Reading a Helical Patch: Nanobody Mutations Against an Aminotransferase

How does a small binder hold a surface that is greasy in the middle and charged around it? That is the problem this site poses. The target is diaminobutyrate-2-oxoglutarate aminotransferase from Gammaproteobacteria (the sequence may be one domain of it), and the binder is a nanobody. Nothing here is measured: the structures are computed, and every effect described is read from a structure prediction model's scoring of the interface.

Target sequence: MHTCEDLIRVFNALFLNTEATELEGGGVEPIYQPSTGAGRAHKIVFTSDYFSSGLHEVAHWCLAGKERRKQIDFGYWYNPDGRTAVQQQEFERVEVKPQAIEWFFSKSVGIKFRVSADNLQNDLGASVAFKRAVYTQTLAYIQNGLPTRAARFSEALREFYRKAPLSNENFSYSDL
Starting binder sequence: EVQLVESGGGLVQAGGSLRLSCVASGIDLSRLLMAWYRQPPGNERDWVATILFRVIQYADSVKGRFTVSRDNAKNTLYLQMNSLEPEDTATYYCWDFDHKIWGQGTLVTVSS

The two are predicted to dock like this:
């Protein structure tokens, strides 16, 4: 039901011509590649054709500022299971807004959102503080609106997947 | 063989209207990301509009004047062009992003 090809189509329908940016699956690692010249699109590459990985990378892209989008960007800091508690705290701080946006996207397509803490080696999981921060940020986005590119993508996803507009009722802390 | 064939171009006076058609064969347009582009004489191809189901985007220069639509039963993409201006003079092409195929184009000439 949820295919990466459809996700790519929705993204490219919105942003290929207006933001000169395309979404591409099948990467070994997630990466943002700025355009190499006039007439060429910037690329958001997500990992191994996983649908939710595509949502995650688009969420980060929606928050990236104009200067950040001129640079190659590997996105998520890759440090598998080697993070200290301090490093994990910093990772979680940076991830609050992107994961709140990803939660909106997940609801817009009708899949379950899972908070990513990416700390398997220490078996720490996502902290209560991180989950509460993501939830609080999501409520703030409901009240104040998503960033412009995120709002456009969420709306297009809802139109494509035939989902109703989202409100507080669609987001429960217990689902995190 | 996958083909896109545009038609409906012609000579029209400024302020007039035309409807372009893009008939597809060998593919089913209903789930594909499709677009209209145009190439003014002596210039590069410019994006006009994109359609994926109900998700539709227009270039600023044509917004409010042009409407893209699709008839799935006829496997045909349309571009309704209203309030035409001399600057709209171009060869108009439909484009299939998935199969990377252009049609042959249809010439629209808007006279003042």

Numbering runs sequentially along each chain, not by an antibody scheme. On the target, V10, A13, L14, A156 and F160 offer a mostly nonpolar helical surface. Among and around them sit positive R9, R152 and R162 and negative D6 and E159, with L16, N17 and T18 in a nearby loop.

The starting binder meets the greasy part with L33 in CDR1, and T50, L52, F53 and V55 in CDR2. It answers charge with charge: binder R31 pairs with target D6, binder R54 with E159, and binder D98 with R9. Q57 hydrogen-bonds to R152 and packs against L14, Y37 hydrogen-bonds to N17, W47 covers N17 and T18, and F97 in CDR3 rests on L16.

Each trial below changes the template, meaning the best design so far. A mutation stays in the template only if the prediction improves.

1. Does L33F, in CDR1, weaken or strengthen binding to the target? Neither, by prediction; it's steady, and the template stays as it was. L33 packs on target N12 and A13. F33 keeps A13, gives up N12, and reaches R9, V10 and F160. Elsewhere, binder R31 loses its salt bridge with D6 and comes near the like-charged R162, while T50 loses A13. The wider aromatic contact may be offset by the poorer charge pairing.

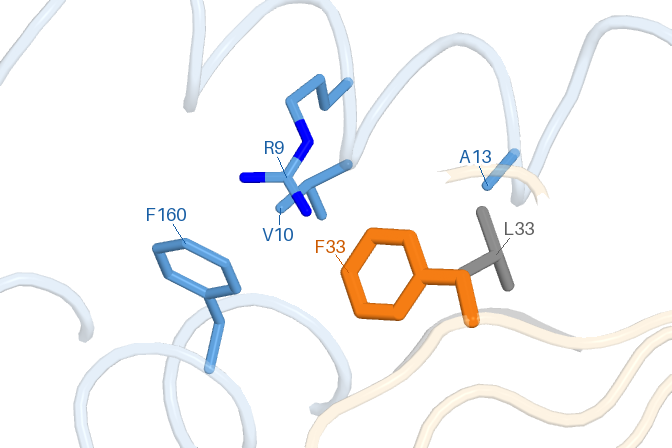
Close-up of L33F with the old binder laid onto the new pose: old side chain gray, new one orange, and target residues R9, V10, A13 and F160 blue. Dashes in these pictures mark polar contacts in a single prediction; the discussion ignores those that don't recur across predictions.

2. Statement: L52G, in the middle of CDR2, would impair recognition of the target. True? True, recognition would be impaired, and the predicted loss is large. The template is unchanged. L52 packs on target R9, V10, A13 and F160, a central spot in the nonpolar patch. For G52 the model gives no pose reliable enough to list new contacts. Glycine has no side chain to cover that surface, which probably accounts for much of the loss.

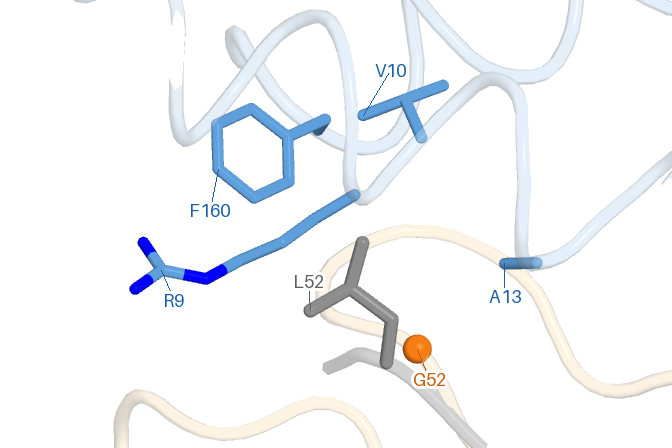
Close-up of L52G, with the variant laid onto the earlier design's pose, beside target residues R9, V10, A13 and F160.

3. Suppose D98W, in CDR3, were present. Would this binder become a poorer binder of the target? Yes, a poorer one, the model predicts, so D98 stays. In the template, D98 forms a salt bridge with target R9. The pose with W98 is too uncertain for its contacts to be read. Tryptophan is large and carries no charge, so it can't replace the ionic pairing with R9, a likely reason for the drop.

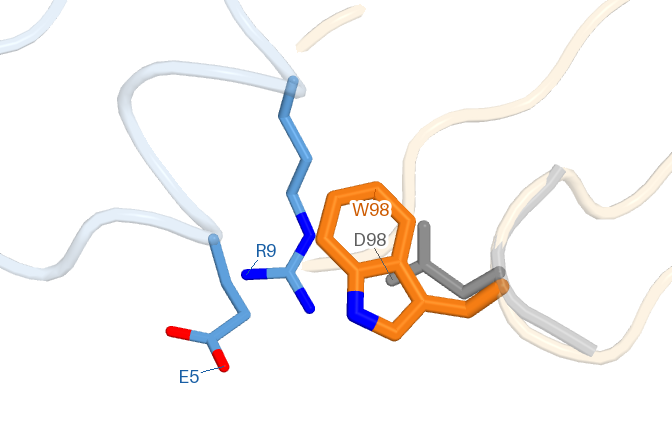
Close-up of D98W, with the variant laid onto the earlier design's pose, beside target residues E5 and R9.

4. What happens to binding if we go with F53V, in CDR2? It improves, according to the prediction, and V53 joins the template. Both the old phenylalanine and the new valine pack on target F160, so the listed contacts don't explain the gain. What they do show is that a smaller nonpolar side chain can keep this contact. A large aromatic ring is not required here.

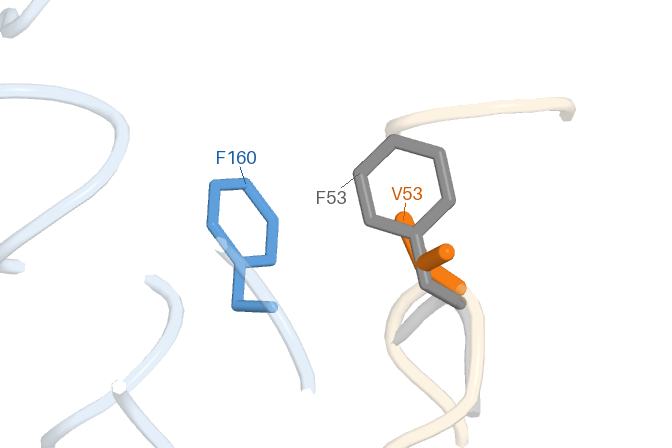
Close-up of F53V beside target residue F160.

5. Does D98E, in CDR3, weaken or strengthen binding to the target? It weakens it, by prediction, and the template keeps D98. The charge is the same, and E98 still forms the salt bridge with target R9. What differs is length: glutamate is one carbon longer than aspartate. The shorter acid may simply fit this spot better, though the contacts alone don't prove it.

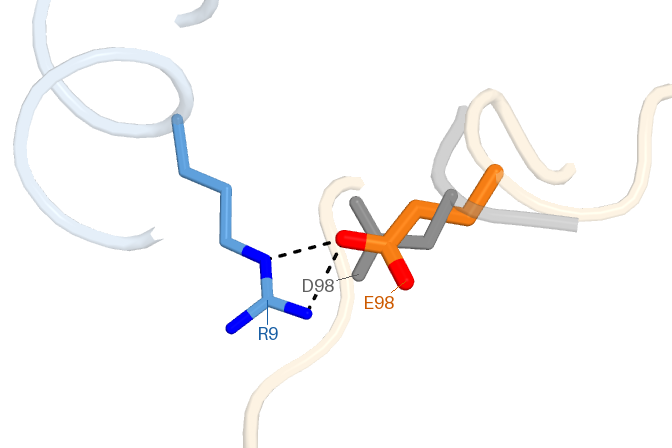
Close-up of D98E beside target residue R9.

6. Statement: V55I, in CDR2, would impair recognition of the target. True? Not true; recognition would improve, the model predicts, and I55 enters the template. V55 packs only on target A156. I55 keeps that contact and adds V10 and F160. The extra carbon probably lets the side chain cover more of the nonpolar surface.

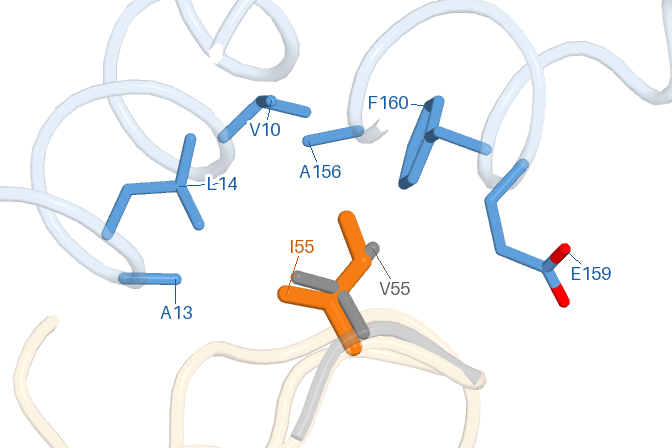
Close-up of V55I beside target residues V10, A13, L14, A156, E159 and F160.

7. Suppose L29I, in CDR1, were present. Would this binder become a poorer binder of the target? No, a better one, by prediction, so I29 is carried forward. Yet neither L29 nor I29 has a steady contact with the target. The gain can't be traced to the interface, and the contacts offer no reason for it. An effect on the loop itself is possible, but nothing here shows one.

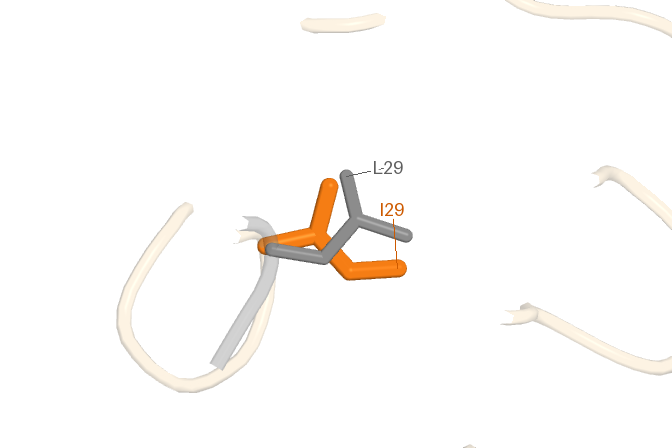
Close-up of L29I, where no target residue is close enough to be drawn.

8. What happens to binding if we go with L52F, in CDR2? Nothing really; it's predicted to be roughly unchanged, and L52 remains in the template. Leucine packs on target R9, V10, A13 and F160. Phenylalanine holds R9, V10 and F160, loses A13 and picks up D6. One contact is traded for another, and both side chains are large and nonpolar, which fits a level result.

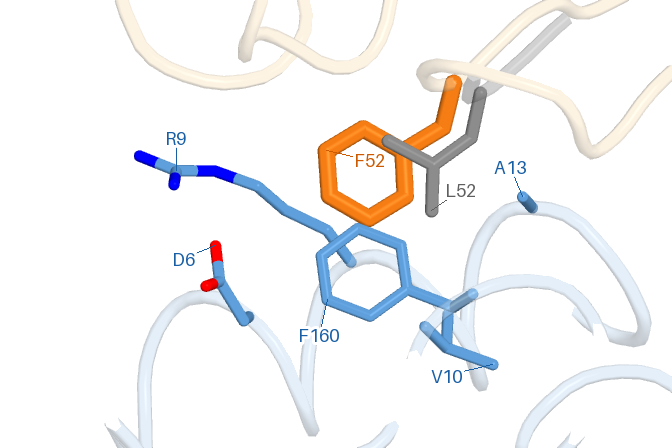
Close-up of L52F beside target residues D6, R9, V10, A13 and F160.

9. Does I55V, in CDR2, weaken or strengthen binding to the target? It weakens it, the model predicts, and the template keeps I55. This mutation undoes the change made in trial 6, now with I29 also present. Isoleucine packs on target V10, A156 and F160; valine is left with A156 alone. The smaller side chain probably covers too little of the patch, in line with the earlier gain.

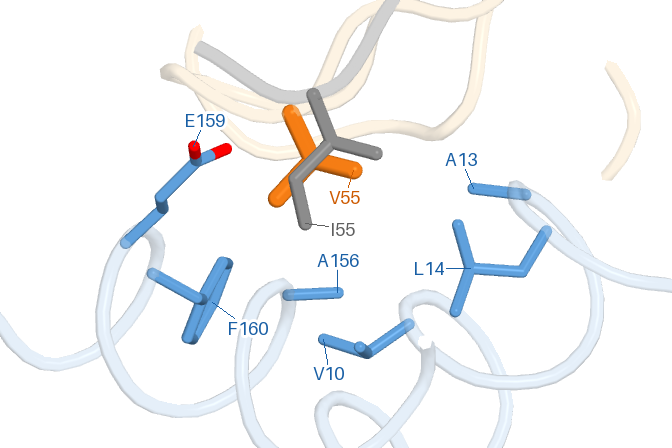
Close-up of I55V beside target residues V10, A13, L14, A156, E159 and F160.

10. Statement: L52M, in CDR2, would impair recognition of the target. True? True, recognition would be impaired, by prediction, and L52 stays. M52 still packs on target R9, V10 and F160 but loses A13. That loss can't be the whole story, because F52 also gave up A13 and held level, though it gained D6. Methionine is nonpolar but more flexible, so it may settle less firmly against the patch.

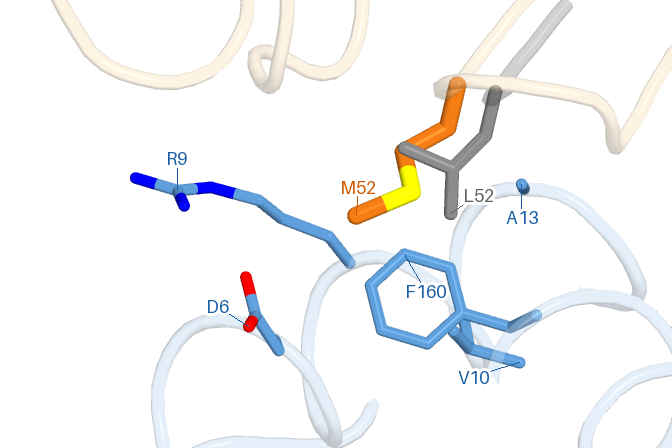
Close-up of L52M beside target residues D6, R9, V10, A13 and F160.

11. Suppose D98I, in CDR3, were present. Would this binder become a poorer binder of the target? Yes, a much poorer one in the prediction, and D98 is kept. The salt bridge with target R9 disappears; only a hydrogen bond from the backbone of I98 to R9 takes its place. The whole pose shifts too. Binder L52 loses R9 and V10, L33 swaps N12 for V10 and F160, and R31 comes near like-charged R162. A nonpolar side chain can't pair with R9's charge, which likely contributes.

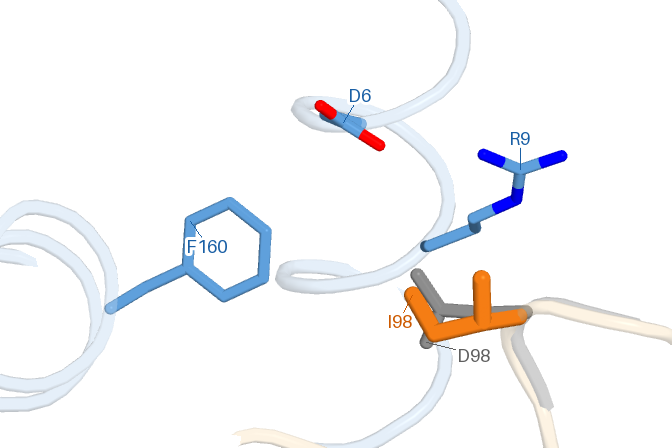
Close-up of D98I, with the old binder laid onto the new pose, beside target residues D6, R9 and F160.

12. What happens to binding if we go with R54Q and I55T in CDR2 together with D98S in CDR3? Binding gets much weaker, by prediction, and none of the three is kept. In the template, R54 forms a salt bridge with target E159 and hydrogen-bonds to its backbone, while lying against R162 despite the like charge. I55 covers V10, A156 and F160, and D98 pairs with R9. The combined variant has no dependable pose to compare. Two charges and a greasy side chain go at once, so the loss can't be divided among them.

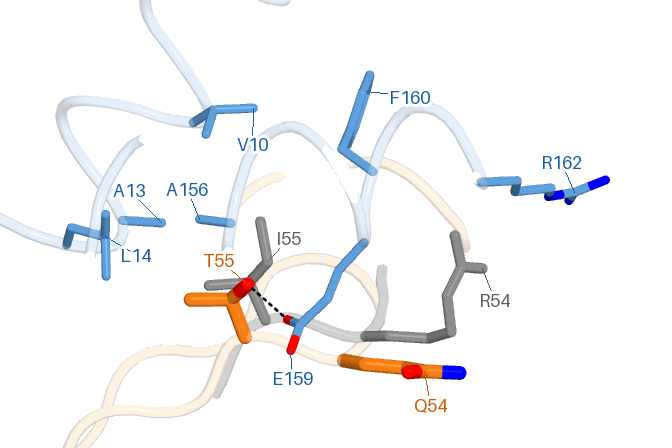
Close-up of I55T and R54Q beside target residues V10, A13, L14, A156, E159, F160 and R162.

13. Does I55L, in CDR2, weaken or strengthen binding to the target? Neither; it's predicted to stay steady, and I55 remains. L55 keeps isoleucine's contacts with target V10, A156 and F160, and adds E159. The two side chains are equal in size and both nonpolar, so a level result is reasonable. Here the branching pattern seems to matter less than the bulk.

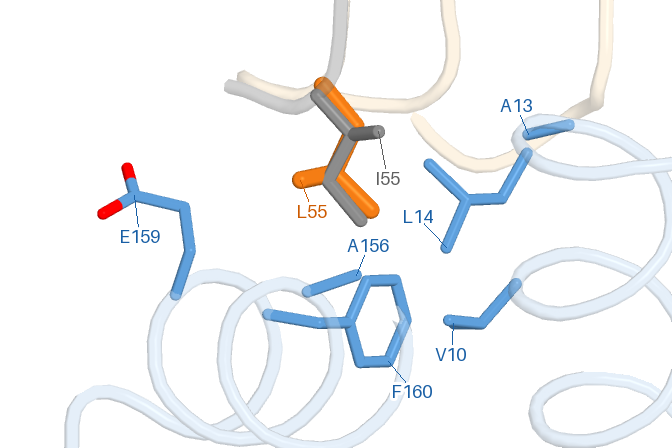
Close-up of I55L beside target residues V10, A13, L14, A156, E159 and F160.

14. Statement: F97T, in CDR3, would impair recognition of the target. True? Not true; recognition stays steady in the prediction, and the template keeps F97. In the template, F97 packs on target N12 and L16. T97 has no steady contact with the target at all, while neighboring D98 now also packs on R9. The aromatic contact at this edge appears to contribute little, or its loss is made up elsewhere.

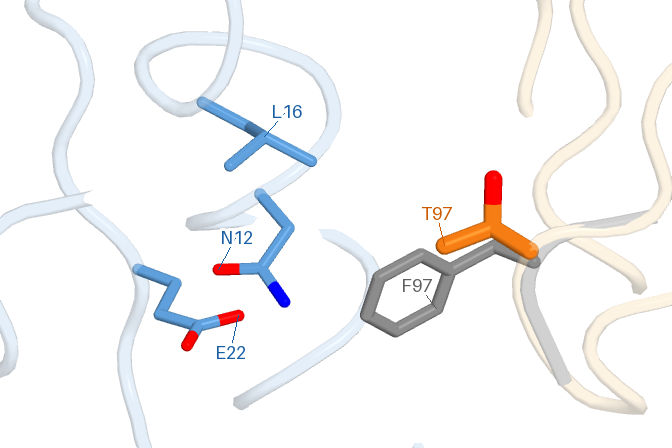
Close-up of F97T beside target residues N12, L16 and E22.

15. Suppose R31K in CDR1 were present along with L52P and V53D in CDR2. Would this binder become a poorer binder of the target? Yes, a far poorer one, the model predicts, and the template is untouched. There, R31 has only loose contact with target D6, R9 and F160, L52 packs on R9, V10, A13 and F160, and V53 packs on F160. No trustworthy pose emerges for the triple variant. Proline's rigidity and a charge placed against F160 are both plausible causes, but the trial can't separate them.

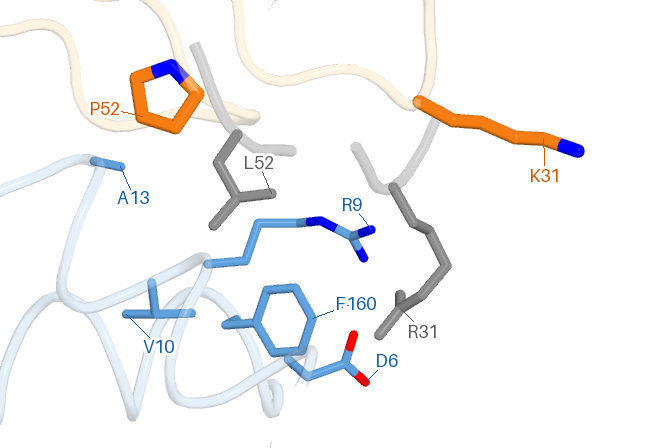
Close-up of L52P and R31K beside target residues D6, R9, V10, A13 and F160.

16. What happens to binding if we go with F97L, in CDR3? Nothing really; the prediction is roughly unchanged, and F97 stays. The packing on target N12 and L16 shrinks to a light touch on L16, and D98 again packs on R9 as well. As with threonine, a smaller side chain is tolerated, which suggests that this position doesn't depend on an aromatic ring.

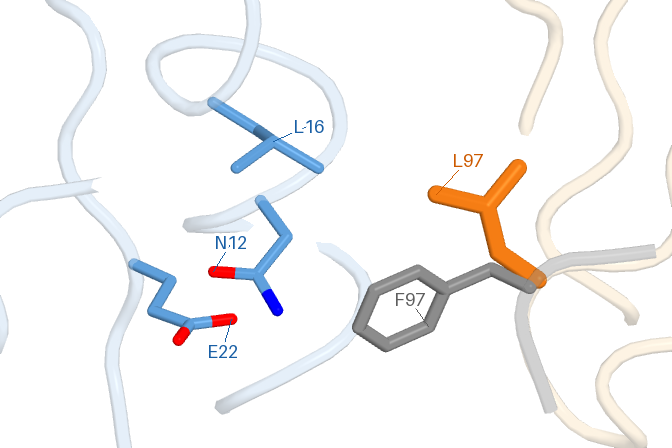
Close-up of F97L beside target residues N12, L16 and E22.

17. Does the set M34L in CDR1, L52F in CDR2 and F97N in CDR3 weaken or strengthen binding to the target? It strengthens it, by prediction, and all three mutations enter the template. Position 34 has no steady target contact before or after. F52 trades target A13 for D6, as in trial 8, and N97 only grazes L16, where F97 packed on N12 and L16. Binder I55 gains A13 and E159 but loses V10. L52F alone was level on this same template, while M34L and F97N were never tried alone, so the gain belongs to the set.

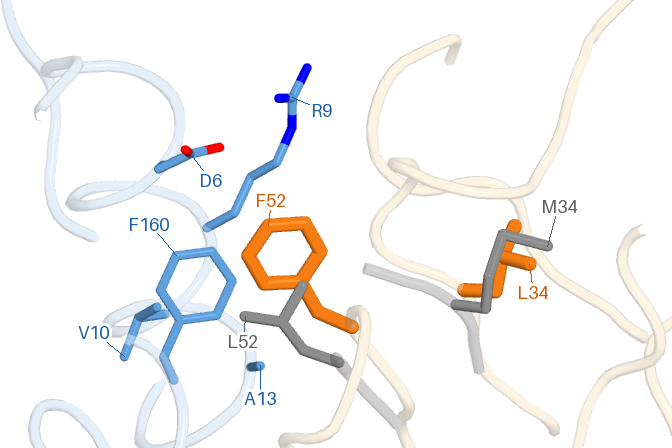
Close-up of L52F and M34L beside target residues D6, R9, V10, A13 and F160.

The best design overall is the one from trial 17. It carries L29I, M34L, L52F, F53V, V55I and F97N, and is predicted to bind far better than the starting design.

Final binder sequence: EVQLVESGGGLVQAGGSLRLSCVASGIDISRLLLAWYRQPPGNERDWVATIFVRIIQYADSVKGRFTVSRDNAKNTLYLQMNSLEPEDTATYYCWDNDHKIWGQGTLVTVSS

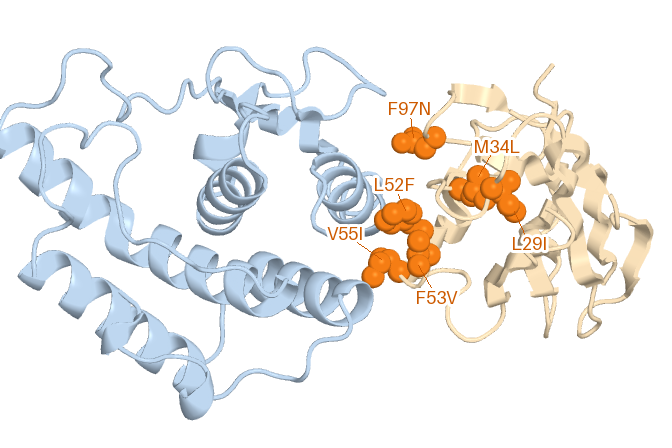
The whole final complex, with the target pale blue, the binder pale orange, and the side chains that differ from the start shown as orange spheres.

What does this target want from a binder? The predictions favor a nonpolar center in CDR2. Position 52 needs a large nonpolar side chain to cover R9, V10 and F160: leucine and phenylalanine both serve, methionine is worse, and glycine is much worse. Position 55 favors isoleucine or leucine over the smaller valine. At 53, valine is preferred to phenylalanine against F160.

Position 98 wants a short acid facing R9. Aspartate beats glutamate even though both form the salt bridge, and tryptophan and isoleucine also lose ground. R31 and R54 face acidic D6 and E159, so keeping their positive charge is sensible, but neither was tested alone. Position 97 is forgiving, and 33 accepts leucine or phenylalanine. The gain at 29 has no visible cause at the interface, and any effect of 34 remains unseparated.

The predictions advise against emptying position 52 or removing the acid at 98. Be wary, too, of proline at 52, an acid at 53 or a polar side chain at 55: each appeared only in a combination that fared far worse, so its own share of the blame is unknown.